The surface covered by the nanobody lay across several strands and loops of a cyclophilin-like domain-containing protein from Uliginosibacterium. It combined a cluster of aromatic side chains, scattered charges and a short stretch of serine and glycine. Every structure and outcome described here was a computed prediction, with no measurement behind it.

Target sequence: MKIRLLIHGQVIPATLYDNSSARDFYTMLPLTLALEDYAATEKIGYPPRKLDTTAAPEGHAPAVGDITYYAPWGNLALFHKGFRYSSGLVSLGKIESGVELLRLSGKVAVVVERVE

Starting nanobody: QVQLQESGGGLVQAGGSLRLSCTTSGFASRFDIDSWFRQAPGEEREFVGAINLDGDYTDYADSVEGRFTISRDNAKNTFYLQMNSLKTEDTAVYYCARTVGIRDFRRITEEDGVWGQGTQVTVSS

Here is the predicted structure of the unmutated complex.
Amino acid sequence: MKIRLLIHGQVIPATLYDNSSARDFYTMLPLTLALEDYAATEKIGYPPRKLDTTAAPEGHAPAVGDITYYAPWGNLALFHKGFRYSSGLVSLGKIESGVELLRLSGKVAVVVERVE
Amino acid sequence: QVQLQESGGGLVQAGGSLRLSCTTSGFASRFDIDSWFRQAPGEEREFVGAINLDGDYTDYADSVEGRFTISRDNAKNTFYLQMNSLKTEDTAVYYCARTVGIRDFRRITEEDGVWGQGTQVTVSS
Repeated sequence: MKIRLLIHGQVIPATLYDNSSARDFYTMLPLTLALEDYAATEKIGYPPRKLDTTAAPEGHAPAVGDITYYAPWGNLALFHKGFRYSSGLVSLGKIESGVELLRLSGKVAVVVERVE
Repeated sequence: QVQLQESGGGLVQAGGSLRLSCTTSGFASRFDIDSWFRQAPGEEREFVGAINLDGDYTDYADSVEGRFTISRDNAKNTFYLQMNSLKTEDTAVYYCARTVGIRDFRRITEEDGVWGQGTQVTVSS
């Protein structure tokens, strides 16, 4: 499933995987999210509702460009640096290019939309 | 500056039940994960389970799944461990802990968060 992130008029192409949590996220698009820095590894934002994670694996080890959902806090996490295995982290997809735009410090609004 | 205090430990027969409480001071944030660990003599401290601020996400070690339940009462700044169908292998000192912003809450050290003093649970056969 093709999506894009829009940050200050810049387009970031991404792909969602074919899993139930990623499909649940896809159904709520388009979204505007307020992203903020977390742990120097990721930008996080809160979707309008929690995702369905009942079929998700127990956890995930995030890599650069991963689009994920962290079930314990109910946030999306867009990784621009890797981190060790985390229980409750769900892999949704991957940023194809432009991950460096997430490394700029500070809060930022992002629009997430389907690519048709 | 958060302080945690366990209570409710004691001696119980195998197959019995016991409820532990952890009273917390200070305000919780959405990034807090509250957890229970246990340590038997001569063993490393072992993850038992965790709960998020809202109480709608819980996680349990395989050894206690189906027997133990974690819950919370935010009005009382307290979270609980309900232990059912206790086994002699459950004998340990039980610790509550709070961590902030640590996603690998199963594998935290004494330096990663705030810990209680511990409460002894002894399960006799």

Residues were numbered sequentially along each chain, not by an antibody scheme. All three of the binder's complementarity-determining regions (CDRs) met the target. Each mutant was made from the working design, the best-ranked sequence at that point.

## Mutant 1: F31L

The CDR1 mutation F31L increased predicted affinity. The binder's Phe31 had rested against target Tyr38, Ile44 and Trp73. Leu31 kept only Trp73 as a partner, but added a hydrogen bond to it through its own backbone. Elsewhere, binder Tyr57 gained a hydrogen bond to the backbone of target Gly88, and binder Arg103 gained packing against target Tyr38 and a hydrogen bond to Ser86. The smaller side chain may have let the loops settle more favorably. This mutant became the working design.

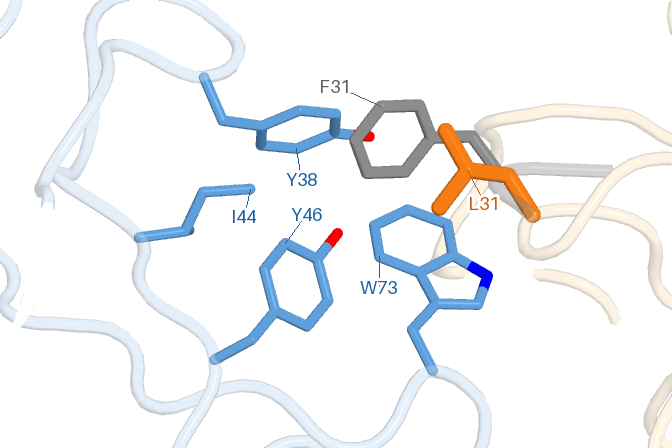
F31L, with the old side chain in gray, the new one in orange, and target Tyr38, Ile44, Tyr46 and Trp73 in blue. The close-ups each come from a single predicted structure, whose polar contacts are dashed; the text counts only contacts that most of the models share.

## Mutant 2: D112N

With D112N in CDR3, the ranking was essentially unchanged. Neither aspartate nor its neutral amide counterpart made lasting contact with the target, so the charge probably mattered little there. The mutation was not kept.

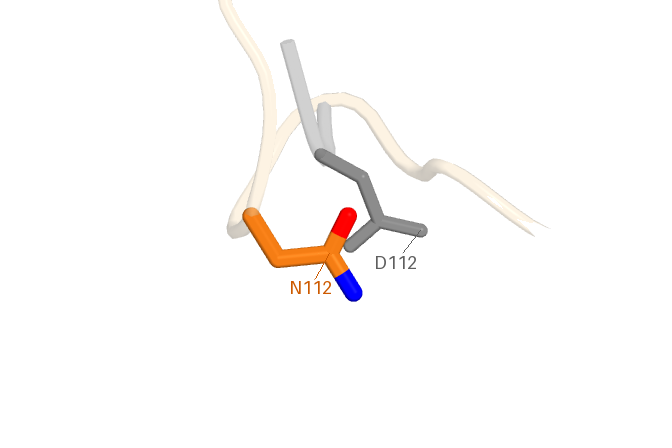
D112N, with no target residue near enough to be drawn.

## Mutant 3: F105L

F105L, also in CDR3, ranked worse and was discarded. Binder Phe105 had lain against target Ser87, whereas leucine only grazed target Tyr70 and Pro72. Binder Tyr57 also lost its packing and hydrogen bond with target Gly88. New hydrogen bonds from binder Asp59 and Arg103 to target Ser87 and Ser86, respectively, evidently did not compensate. A flat ring may have suited this loop of small residues better than a branched chain.

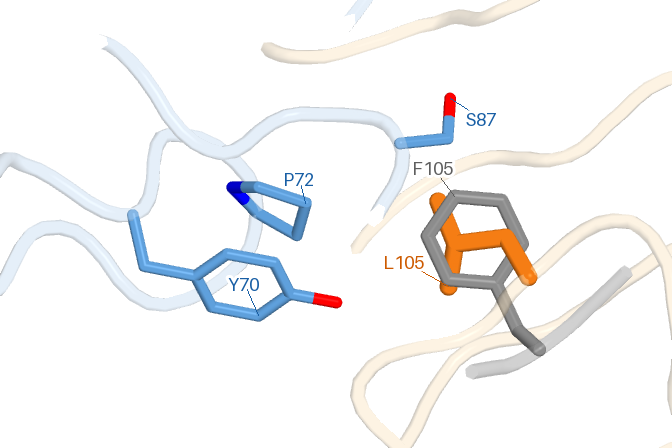
F105L beside target Tyr70, Pro72 and Ser87.

## Mutant 4: R107E

The CDR3 charge reversal R107E was predicted to be tolerated, with no real gain. Binder Arg107 had been near the similarly positive target Arg84, so glutamate could in principle have turned repulsion into attraction. It scarcely reached Arg84, however, and formed no salt bridge. The working design retained arginine.

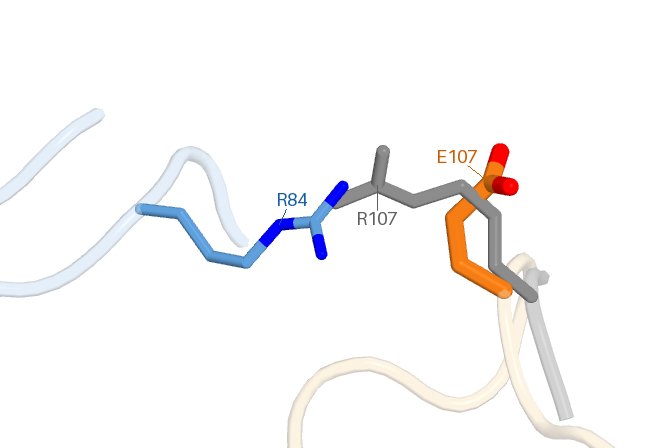
R107E near target Arg84.

## Mutant 5: L31I, Y57R and I102T

Combining L31I, Y57R and I102T, one in each CDR, sharply decreased predicted affinity. Binder Leu31 had engaged target Trp73, Tyr57 had covered target Ala71, Pro72 and Gly88, and Ile102 had brushed the target's aromatic cluster. The mutant could not be placed reliably on the target, so its contacts were unknown and no single mutation could be blamed. None was kept.

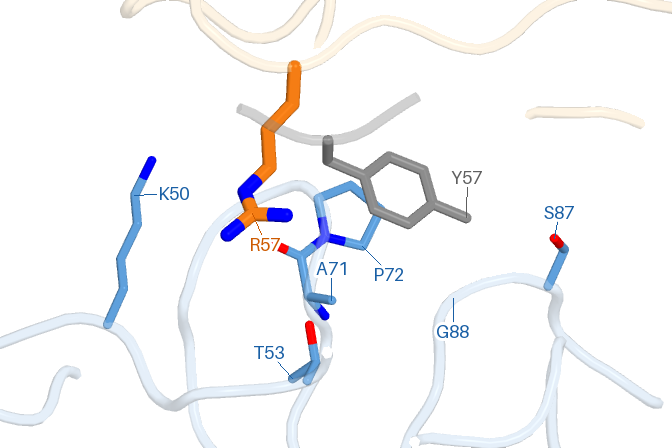
Y57R with target Lys50, Thr53, Ala71, Pro72, Ser87 and Gly88.

## Mutant 6: R30I, L31M and D104Q

The mutant carrying R30I and L31M in CDR1 and D104Q in CDR3 was superior by the score. Binder Ile30 lay against target Tyr46, as arginine had. The flexible Met31 preserved the packing and backbone hydrogen bond with target Trp73 and also reached Tyr38. Binder Gln104 stayed against target Arg84 but gave up aspartate's salt bridge, and the hydrogen bonds that binder Tyr57 and Arg103 had gained with F31L disappeared. This comparison alone could not apportion the credit, and all three mutations entered the working design.

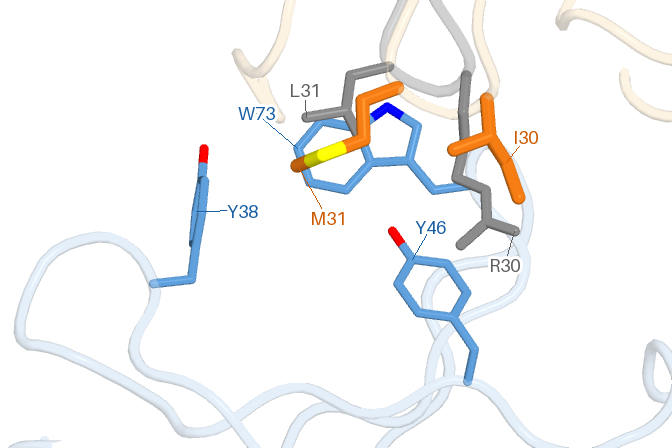
L31M and R30I with target Tyr38, Tyr46 and Trp73.

## Mutant 7: D56W, D59H and R103L

Together, D56W and D59H in CDR2 and R103L in CDR3 were predicted to be severely damaging. No dependable binding pose emerged, and the set was rejected. Binder Asp56 had formed a salt bridge with target Lys50, while Asp59 had sat near the like charge of target Glu58.

Binder Arg103 had nestled among target Tyr38, Tyr70, Trp73, Phe79 and Phe83 while pairing with Glu42. Arginine can both lie against aromatic rings and neutralize an acid, whereas leucine lacks its reach and charge. Its loss was a plausible cause, although it was never tested alone.

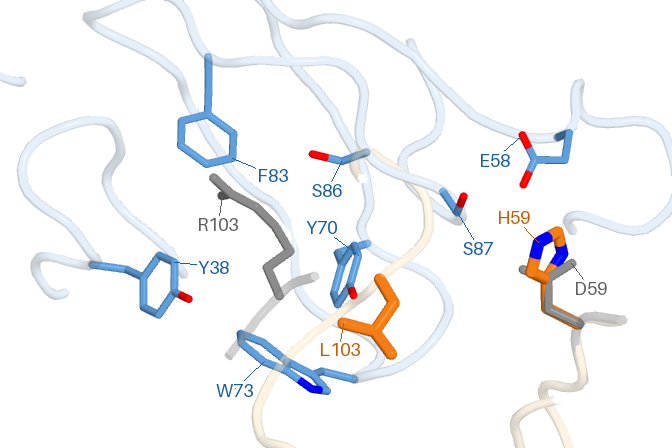
R103L and D59H laid onto the earlier design's pose, with target residues including Tyr38, Glu58, Tyr70, Trp73 and Phe83.

## Mutant 8: Y57L

The single CDR2 mutation Y57L ranked far worse and was dropped. The binder's tyrosine had spanned target Ala71, Pro72 and Gly88, and with leucine the arrangement of the complex became uncertain. Aromatic rings pack well against proline and exposed backbone, which suggested that leucine could not supply the broad face this patch favored.

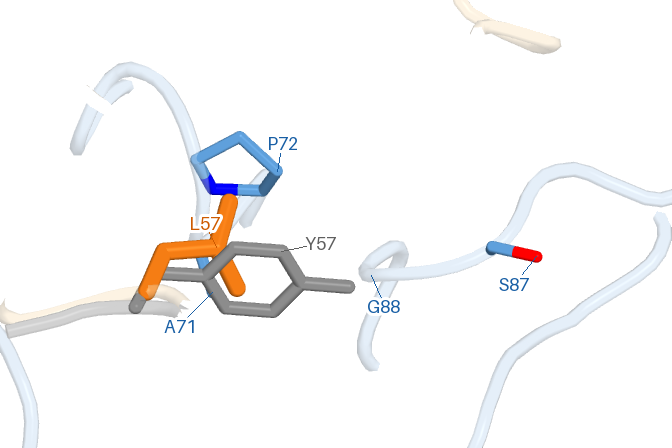
Y57L superimposed on the earlier design's pose, beside target Ala71, Pro72, Ser87 and Gly88.

## Mutant 9: I30R

Restoring the original CDR1 residue through I30R was predicted to be advantageous, and the working design adopted it. Both side chains rested against target Tyr46, so that contact did not explain the difference. The reversion did imply that the gain in mutant 6 had come from L31M, D104Q or both.

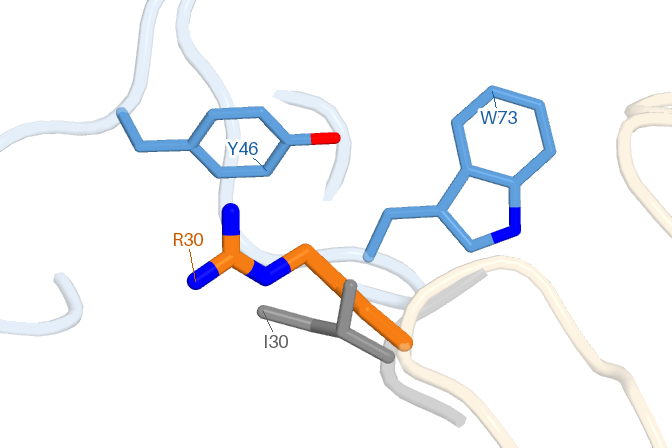
I30R beside target Tyr46 and Trp73.

## Mutant 10: D54W

D54W in CDR2 left predicted affinity about the same. The salt bridge from binder Asp54 to target Lys50 gave way to tryptophan packing against Lys50 and Trp73. Binder Arg30 also gained contact with target Trp73, including a hydrogen bond to its backbone. These additions appeared to offset the lost charge pair, but the mutation was not carried forward.

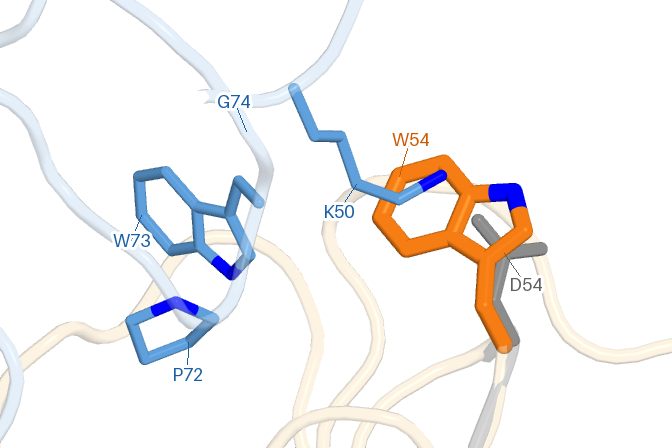
D54W with target Lys50, Pro72, Trp73 and Gly74.

## Mutant 11: A28T, D54A and F105Y

A28T, D54A and F105Y produced a mutant that was greatly inferior by the score. It had no trustworthy pose and was set aside. Binder Ala28 in CDR1 had made no stable contact, whereas Asp54 had paired with target Lys50 and Phe105 had covered target Ser87. Removing the acid or adding a hydroxyl to the ring could have disturbed the interface, but the effects were inseparable.

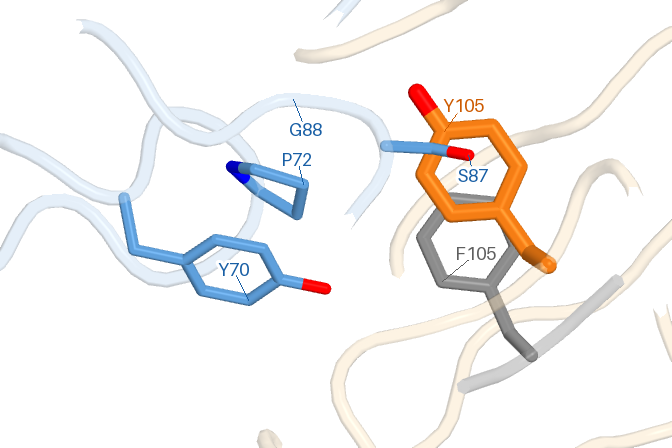
F105Y with target Tyr70, Pro72, Ser87 and Gly88.

## Mutant 12: R30H

After R30H in CDR1, predicted affinity decreased. Binder His30 maintained the packing against target Tyr46 and even added a hydrogen bond to it, leaving the decline unexplained by the contacts. An extra hydrogen bond was thus no guarantee of a better rank, and Arg30 stayed.

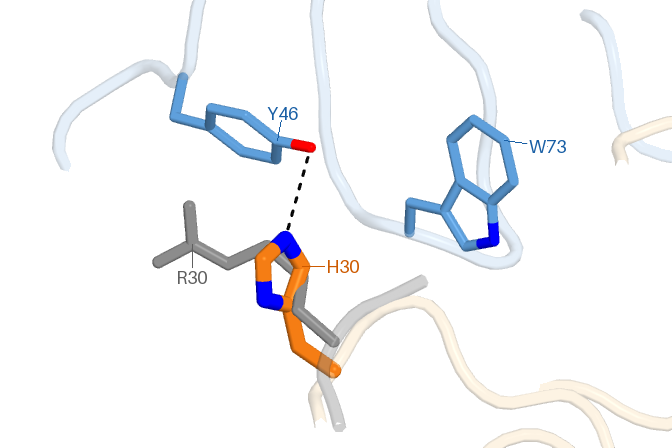
R30H next to target Tyr46 and Trp73.

## Mutant 13: I33V

I33V, which shortened a CDR1 side chain by one carbon, was predicted to be highly damaging. Binder Ile33 had only skimmed target Pro72 and Trp73, yet the valine mutant lacked a well-defined placement. Such light contacts could hardly account for this; isoleucine may instead have supported the shape of the binding loops. It was retained.

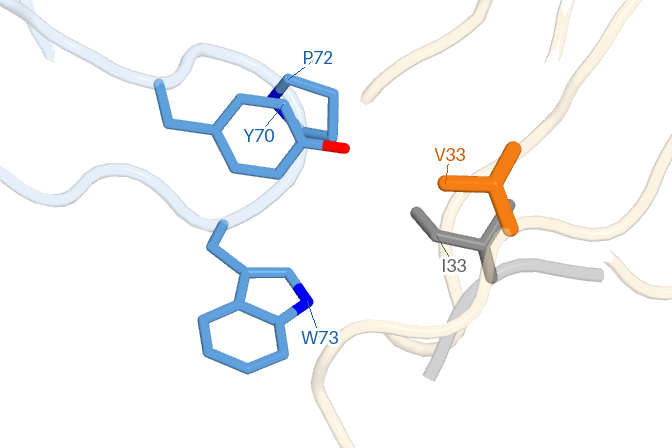
I33V near target Tyr70, Pro72 and Trp73.

## Mutant 14: R30M, I102L and Q104Y

The combination of R30M in CDR1 with I102L and Q104Y in CDR3 ranked much worse and was not adopted. Binder Met30 still met target Tyr46, and Leu102, like isoleucine, made only glancing contact with target Tyr38, Tyr70 and Trp73.

In the working design, binder Gln104 by now lay against target Phe83 and Arg84 and formed hydrogen bonds with Ser86 and the Tyr85 backbone. Tyrosine preserved the packing but lost those bonds. That loss may have contributed, as may the removal of binder Arg30, which had already outranked isoleucine and histidine.

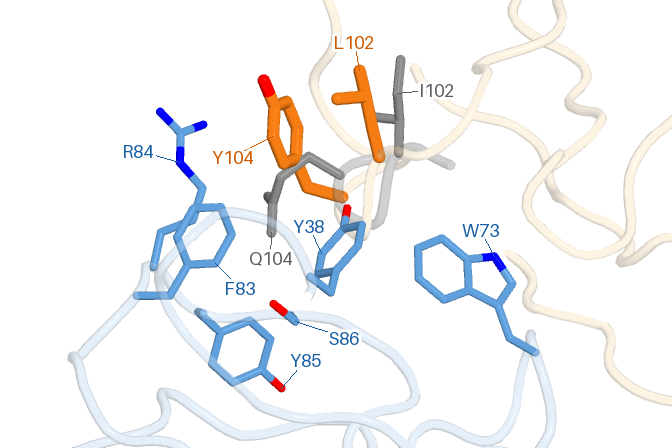
Q104Y and I102L with target Tyr38, Trp73, Phe83, Arg84, Tyr85 and Ser86.

## Mutant 15: D54Q

D54Q in CDR2 caused a large decrease in predicted affinity and was rejected. Glutamine hardly touched target Lys50, aspartate's salt-bridge partner. Binder Ile33 gained packing against target Pro72, but binder Gln104 lost its contacts with target Phe83, Arg84 and Ser86. Since tryptophan had been tolerated, charge alone was an unlikely explanation. Position 54 seemed to need either a salt bridge or substantial packing, and glutamine offered neither.

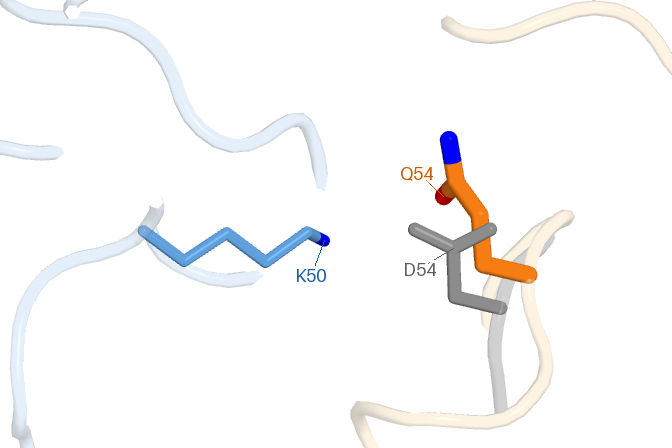
D54Q beside target Lys50.

## The resulting design

The best design overall was mutant 9, which differed from the start by F31M and D104Q. It ranked far better than the starting nanobody, and its interface was predicted with moderate confidence.

Final nanobody: QVQLQESGGGLVQAGGSLRLSCTTSGFASRMDIDSWFRQAPGEEREFVGAINLDGDYTDYADSVEGRFTISRDNAKNTFYLQMNSLKTEDTAVYYCARTVGIRQFRRITEEDGVWGQGTQVTVSS

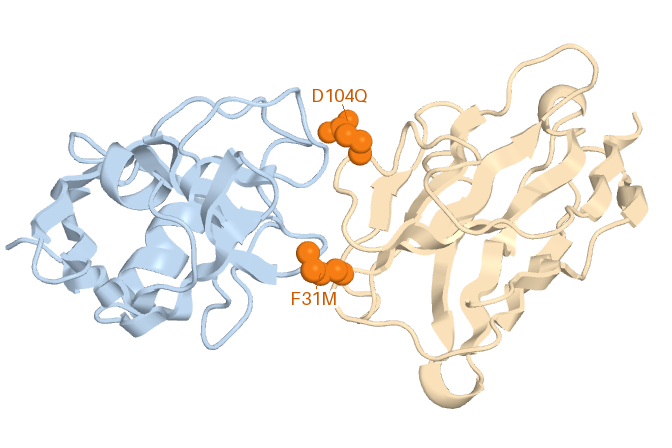
The whole final complex, with the target in pale blue, the binder in pale orange and the side chains that differ from the start as orange spheres.

## What the predictions favored

The favored interface centered on binder Arg103, whose long, positive side chain joined the target's aromatic cluster and paired with Glu42. Around it, the predictions preferred tyrosine at binder position 57 over target Ala71, Pro72 and Gly88, phenylalanine at 105 against target Ser87, and arginine at 30 against target Tyr46. A flexible, hydrophobic Met31 and a hydrogen-bonding Gln104 were favored as a pair. Complementary charges completed the site, with binder Asp54 and Asp56 facing target Lys50 and binder Arg106 facing target Glu58.

Within the binder, the predictions argued against leucine in place of the rings at 57 and 105, isoleucine or histidine at 30, shortening Ile33, and giving up the Asp54 salt bridge without packing to replace it. Changing the charge at the peripheral positions 107 and 112 brought no predicted benefit.